User: How does this nanobody sit on its target, the archaeal UPF0175 protein APE_0276a?

Target: MAGIGSRRIVIEVPEGLRVPPGELEKRLRIELALRLYEKGIASLGQARKIAGLSKWDFLELLAREGIPLHYSEEELKEDLEVAKKLAEK

Starting nanobody: QVQLVESGGGLVQAGGSLRLSCTASGRTSGIIAVAWFRQAPGKERDRVSAIDLISGSLWYHDSVKGRFTISRDNAKNTVYLQMNSLKPEDTAVYYCAAFQLLPDEGNLLRLYWGQGTQVTVSS

Backbone model:
């Protein structure tokens, strides 16, 4: 699996951030994943892994945040047409 | 706008079966996925199952694998949840939700919810 790996980075944050106890890491992962995805730095799969979320939880999050799904119009039209054919009328 | 209507809930004995339906109406083009959720009193809403209408892939929460089956009938704009071997802990309000992708709005993903249908499993 070429090009797949992970790195650990350590970021110190000030105390007193307004998050519930024990939820800081989860919150930071989610915020980072959303921003990297929105900016096109991370793919959908990479952002999901950073956030620690399932595909479905991440799609719900994108919908809530109003962040567009990165999908070409050609790819979307083709995929919607294939799904329509598989469903039968 | 998309309207979702659930049906098929009710009271059933443990070990029994129910089939839930989620029917979509309105501007239904661009619905790419549907999920079933449930919420018991005093608990958070949990995703139970989902279907990716583009790839056909299915997803189930571990607590329902082997007992619940999600399926679709696109001619009727309907997704089903067949619930077998029901347990009292399956008691909840069940909701369907639809993800709609809007290419004309920059690929925004909108999430629509039904009003829910009660499922009660008596021991």

Model: Every structure and binding effect here comes from prediction, not laboratory measurement. Numbering is sequential along each chain, not an antibody scheme.

The binder's Ala33, Arg47, Ala50, Asp52 and Trp59 surround target Trp56. Salt bridges join binder Arg47 to target Asp57 and Glu60, and binder Asp52 to target Lys55. In CDR3, Phe99 and Leu109 rest on the same target helix, while Leu101, Asn107 and Leu108 meet the following loop.

User: For the first trial, is binding worse or better with D52W+L111M?

Model: Worse, by prediction. In the parent, meaning the best design so far, Asp52 pairs with target Lys55, and Leu111 grazes target Glu60 and Ala63. Tryptophan cannot keep that salt bridge, but the variant has no reliable pose, so the cause is unclear.

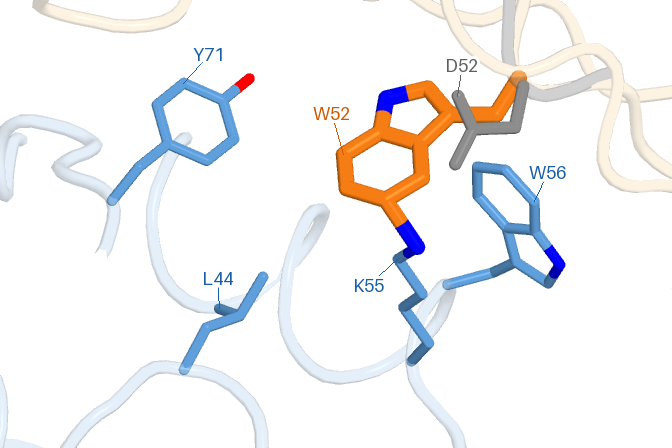
D52W is shown near target Lys55 and Trp56, with the old side chain gray, the new one orange and target residues blue. In every panel, a dashed line is a polar contact in that particular model; the text follows the consensus of the predictions, so the two can differ.

User: Suppose I54V+N107G is introduced. What happens to binding?

Model: It is expected to weaken. Binder Ile54 touches target Asp79, and binder Asn107 hydrogen-bonds to the backbone of target Leu69 and Tyr71. No dependable pose emerges, but valine has less reach and glycine may loosen CDR3.

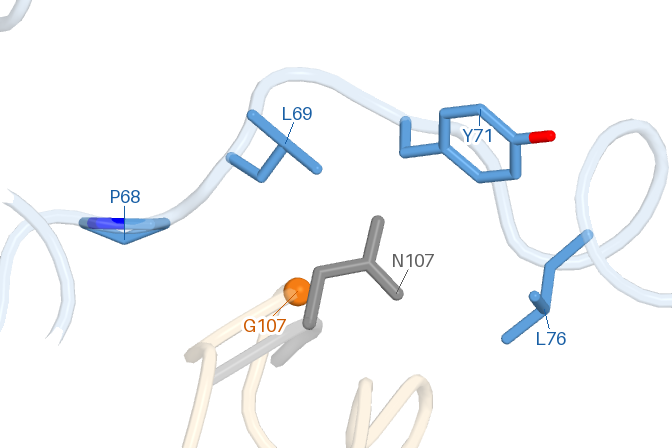
N107G is shown beside target Pro68, Leu69 and Tyr71.

User: Does binding survive I32R+I51F intact?

Model: No, it is predicted to weaken. Binder Ile32 and Ile51 only brush target Leu80 and Trp56, respectively, and the variant's placement is uncertain, so the contacts do not explain the loss.

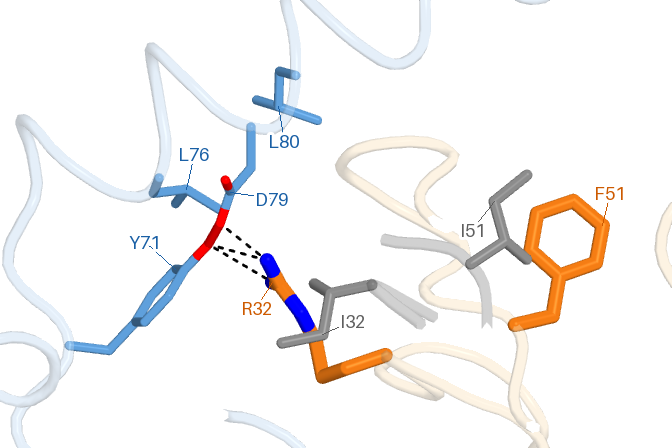
I32R+I51F is shown with target Leu76, Asp79 and Leu80.

User: Is complex formation favoured or disfavoured by L101I+L109Y?

Model: Disfavoured, the model suggests. Binder Leu101 lies against target Leu69, Tyr71 and Leu76, and binder Leu109 against target Leu59 and Ala63. Isoleucine's earlier branch or tyrosine's bulk may fit these surfaces poorly, though the new contacts are unresolved.

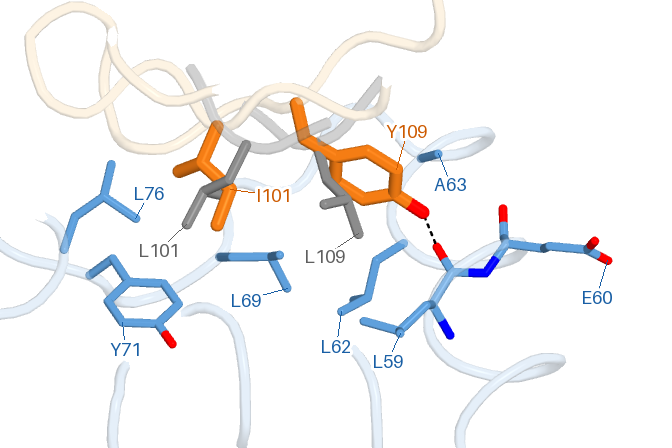
L101I+L109Y is shown with target Leu59, Ala63, Leu69 and Tyr71.

User: Is the L108M+L109S variant a stronger or weaker binder than the parent?

Model: Weaker, as computed. Binder Leu108 covers target Gly66 and Pro68, while binder Leu109 covers a nonpolar patch of helix. Small, polar serine could leave that patch exposed, but no trustworthy pose supports this, and methionine may contribute.

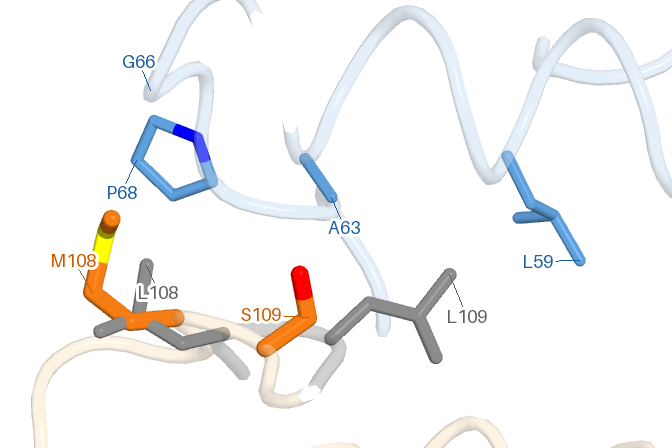
L108M+L109S is shown with target Leu59, Ala63, Gly66 and Pro68.

User: In which direction does W59I+L101Y push binding?

Model: Downward, in the prediction. The binder gives up a ring that touches target Trp56 and adds one where leucine meets target Leu69 and Tyr71. Lost packing or crowding is plausible, though the pose is uncertain.

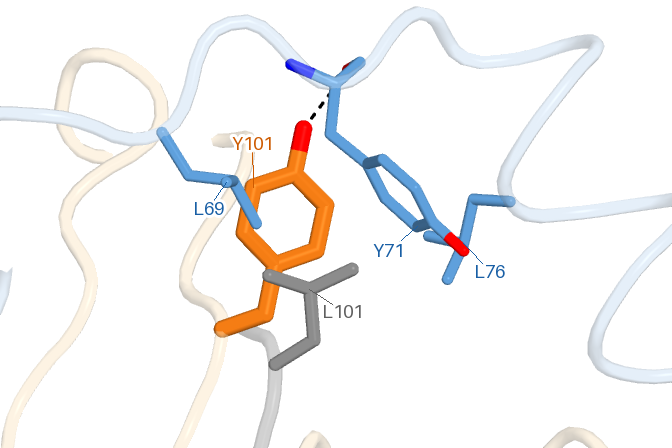
L101Y is shown against target Leu69, Tyr71 and Leu76.

User: Is binding worse or better with G106Y+L109E?

Model: Far worse, by prediction, with no reliable pose. Glutamate would bring a charge against nonpolar target Leu59 and Ala63, where shedding water is probably costly. Binder Gly106 only skims target Pro68, but tyrosine could restrict the binder's loop.

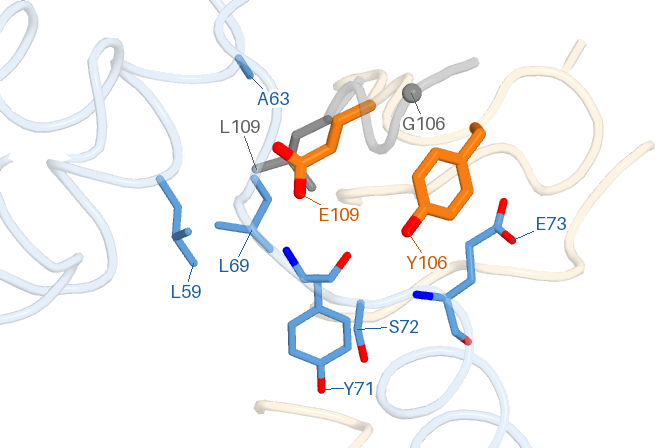
G106Y+L109E is laid onto the parent's pose near target Leu59, Ala63 and Tyr71.

User: Suppose I54L+P103V is introduced. What happens?

Model: Predicted binding improves greatly, and this becomes the parent. Binder Leu54 keeps the contact with target Asp79 and also reaches Tyr71, while binder Val103 meets target Leu76 as proline does.

Elsewhere, binder Ala35 and Phe37 gain contact with target Trp56 as binder Ala50 loses it. Binder Arg47 gains a hydrogen bond to target Ser54, giving up its packing against Asp57 and salt bridge to Glu60. The nanobody may be better seated overall, but neither substitution can be credited alone.

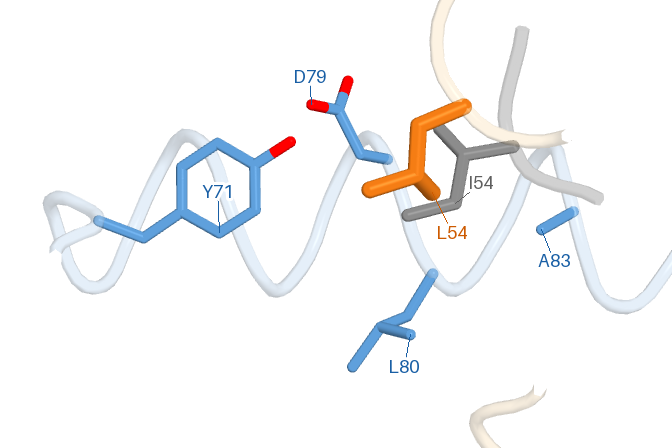
I54L is shown with target Tyr71 and Asp79.

User: Does binding survive I32L+G106S intact?

Model: No, modelled binding weakens. Before and after, these positions only graze target Leu69 and Pro68. The pose shifts, however: binder Ala35 and Phe37 leave target Trp56, and binder Arg47 trades target Ser54 for Glu60. This return toward the starting arrangement may explain the loss.

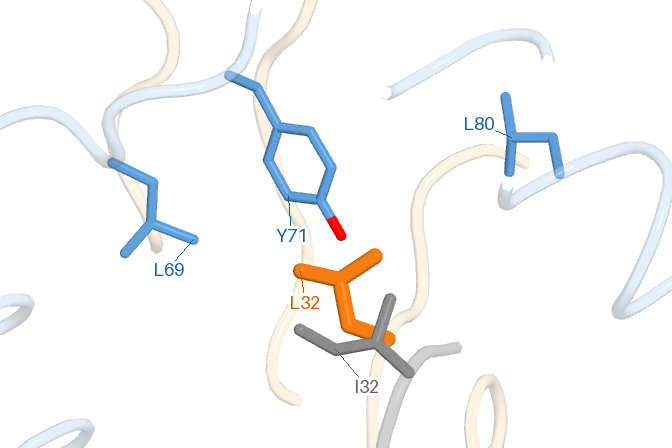
I32L is shown near target Leu69, Tyr71 and Leu80.

User: Is complex formation favoured or disfavoured by F99P+L101R?

Model: Strongly disfavoured, as computed. Binder Phe99 contacts target Trp56, Leu59 and Glu60, and binder Leu101 contacts target Leu69 and Leu76. The variant cannot be placed confidently, but proline may distort CDR3, and arginine would put charge among leucines.

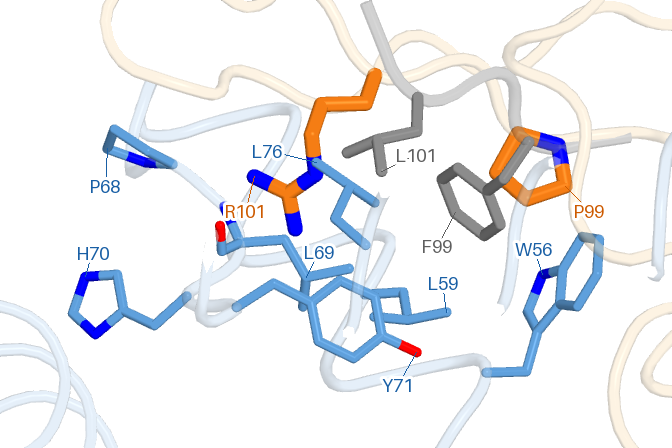
F99P+L101R is laid onto the parent's pose near target Trp56, Leu59, Leu69 and Leu76.

User: Is the L54F+L101N variant stronger or weaker than the parent?

Model: Much weaker, by prediction, and its pose is unresolved. Phenylalanine may be too bulky beside target Tyr71 and Asp79, while polar asparagine probably suits target Leu69 and Leu76 poorly.

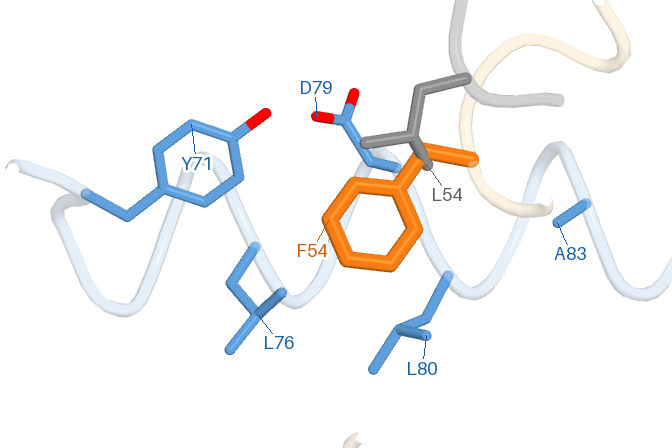
L54F is shown with target Tyr71, Leu76 and Asp79.

User: In which direction does L101E+L109V push binding?

Model: Sharply downward, the model indicates. Binder Leu109 spans target Leu59, Leu62, Ala63 and Leu69. Valine may fall short of that, and glutamate puts a charge at the neighbouring hydrophobic site. Without a dependable pose, both reasons remain inferences.

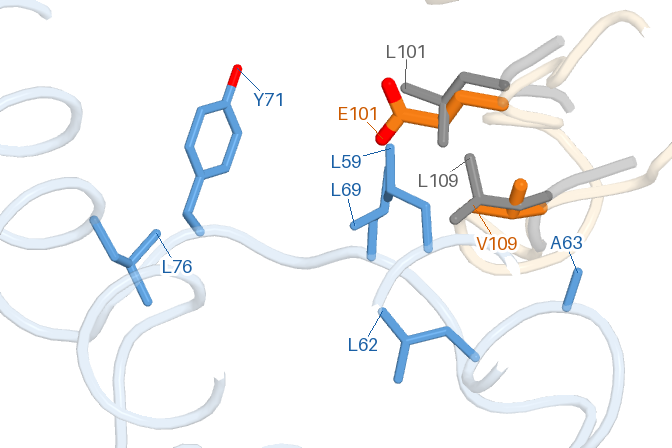
L101E+L109V is shown with target Leu59, Leu62, Leu69 and Leu76.

User: Is binding worse or better with N107T+L108I?

Model: Far worse, as predicted. Binder Thr107 keeps the hydrogen bonds to target Leu69, and binder Ile108 holds target Pro68 but loses Gly66. Binder Ala35 and Phe37 again leave target Trp56, and binder Arg47 returns from target Ser54 to Glu60. The local change seems too small for such a drop, so the wider rearrangement may contribute.

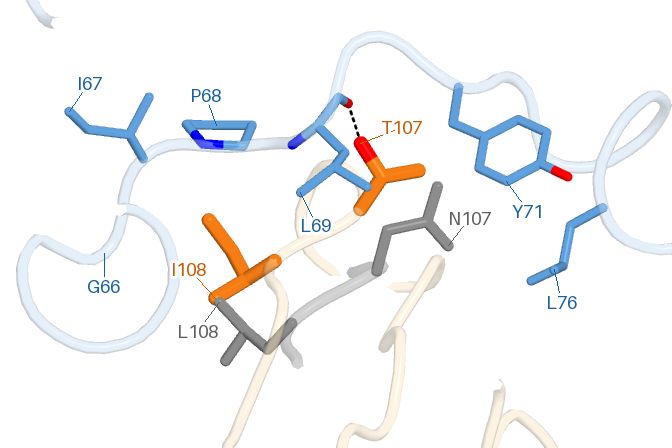
N107T+L108I is shown along target Gly66, Pro68 and Leu69.

User: Suppose I32L+D52W is introduced. What happens?

Model: Little change is expected, and the parent stays. Binder residue 32 still skims target Leu69. Binder Trp52 replaces the salt bridge with packing against target Lys55, Trp56 and Leu59, while binder Leu54 loses target Tyr71. Gains and losses may cancel, so the bridge appears dispensable in this setting.

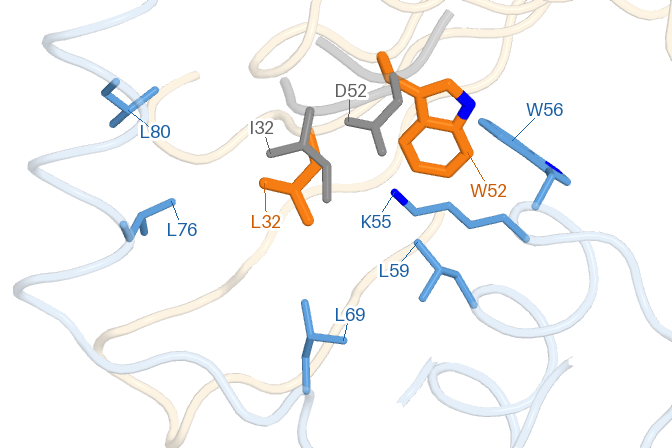
I32L+D52W is shown with target Lys55, Trp56, Leu59 and Leu69.

User: Does binding survive A33M+F99I intact?

Model: Yes, it is predicted to improve, making this the new parent. Where binder Ala33 touches only target Trp56, Met33 also reaches Lys55 and Leu59. Binder Ile99 retains target Trp56 and Leu59 but loses Glu60. Flexible methionine may fill space beside the smaller isoleucine, though their effects cannot be separated.

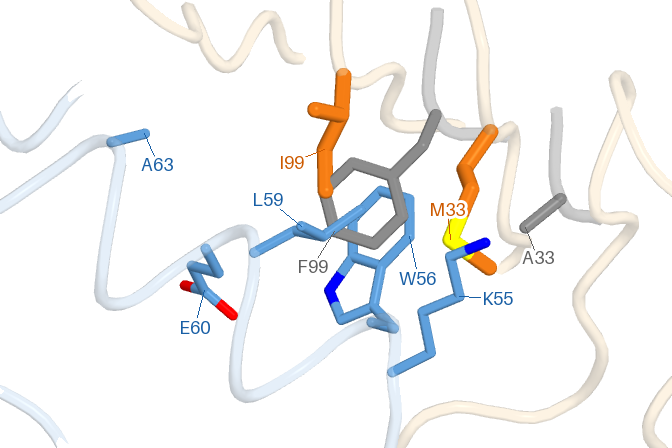
A33M+F99I is shown with target Lys55, Trp56, Leu59 and Glu60.

User: Is complex formation favoured or disfavoured by A35F+L101M?

Model: Strongly disfavoured, in the model. Binder Phe35 still touches target Trp56, but binder Phe37 and Ala97 lose that ring as Ala50 and Trp59 gain it, and binder Arg47 loses target Ser54. This suggests crowding. Binder Met101 also exchanges target Tyr71 for Leu76, so either substitution could be responsible.

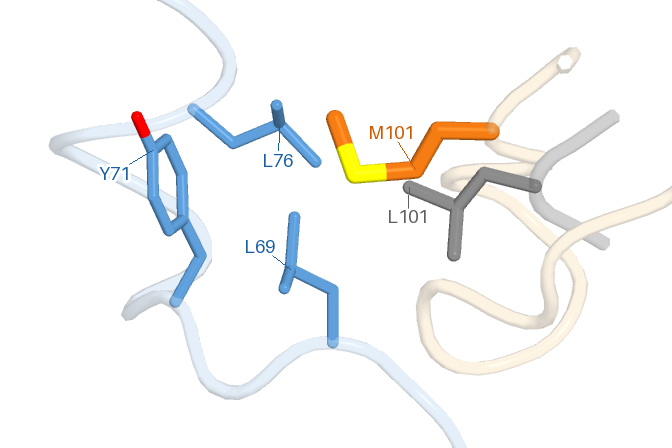
L101M is shown with target Leu69, Tyr71 and Leu76.

User: Which design is best overall?

Model: The one carrying I54L+P103V and A33M+F99I, which has a confident pose and far better predicted binding than the start.

Its sequence is: QVQLVESGGGLVQAGGSLRLSCTASGRTSGIIMVAWFRQAPGKERDRVSAIDLLSGSLWYHDSVKGRFTISRDNAKNTVYLQMNSLKPEDTAVYYCAAIQLLVDEGNLLRLYWGQGTQVTVSS

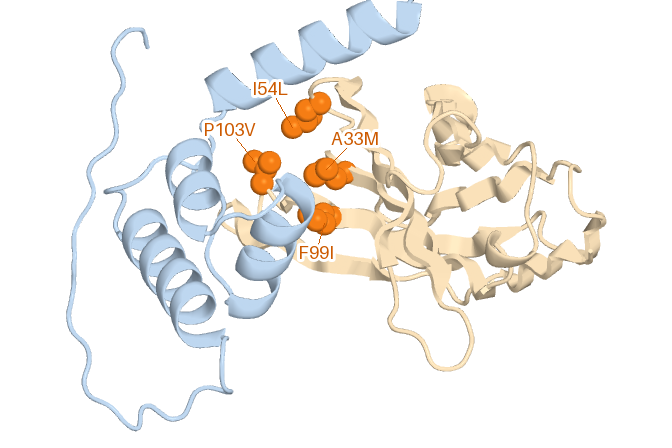
The final complex shows the target in pale blue and the binder in pale orange, with side chains that differ from the start as orange spheres.

User: What does this target want from a binder?

Model: The predictions favour a nonpolar cradle for target Trp56, built from binder Met33, Phe37, Ile99 and Leu111, with small alanines at 35 and 97. At its edge, binder Arg47 engages target Ser54 and Asp57, and binder Asp52 meets target Lys55, although tryptophan can be tolerated there.

They also favour binder leucines at 54, against target Tyr71 and Asp79; at 101, against target Leu69 and Tyr71; at 108, over target Pro68; and at 109, on the patch around target Leu59. Binder Asn107 supplies hydrogen bonds to the target loop's backbone.

Since all substitutions come in pairs, single-position lessons are tentative. Still, the predictions argue against charge or altered shape at binder 101 and 109, bulk at 35, proline at 99, and changes that draw binder Phe37 away from target Trp56.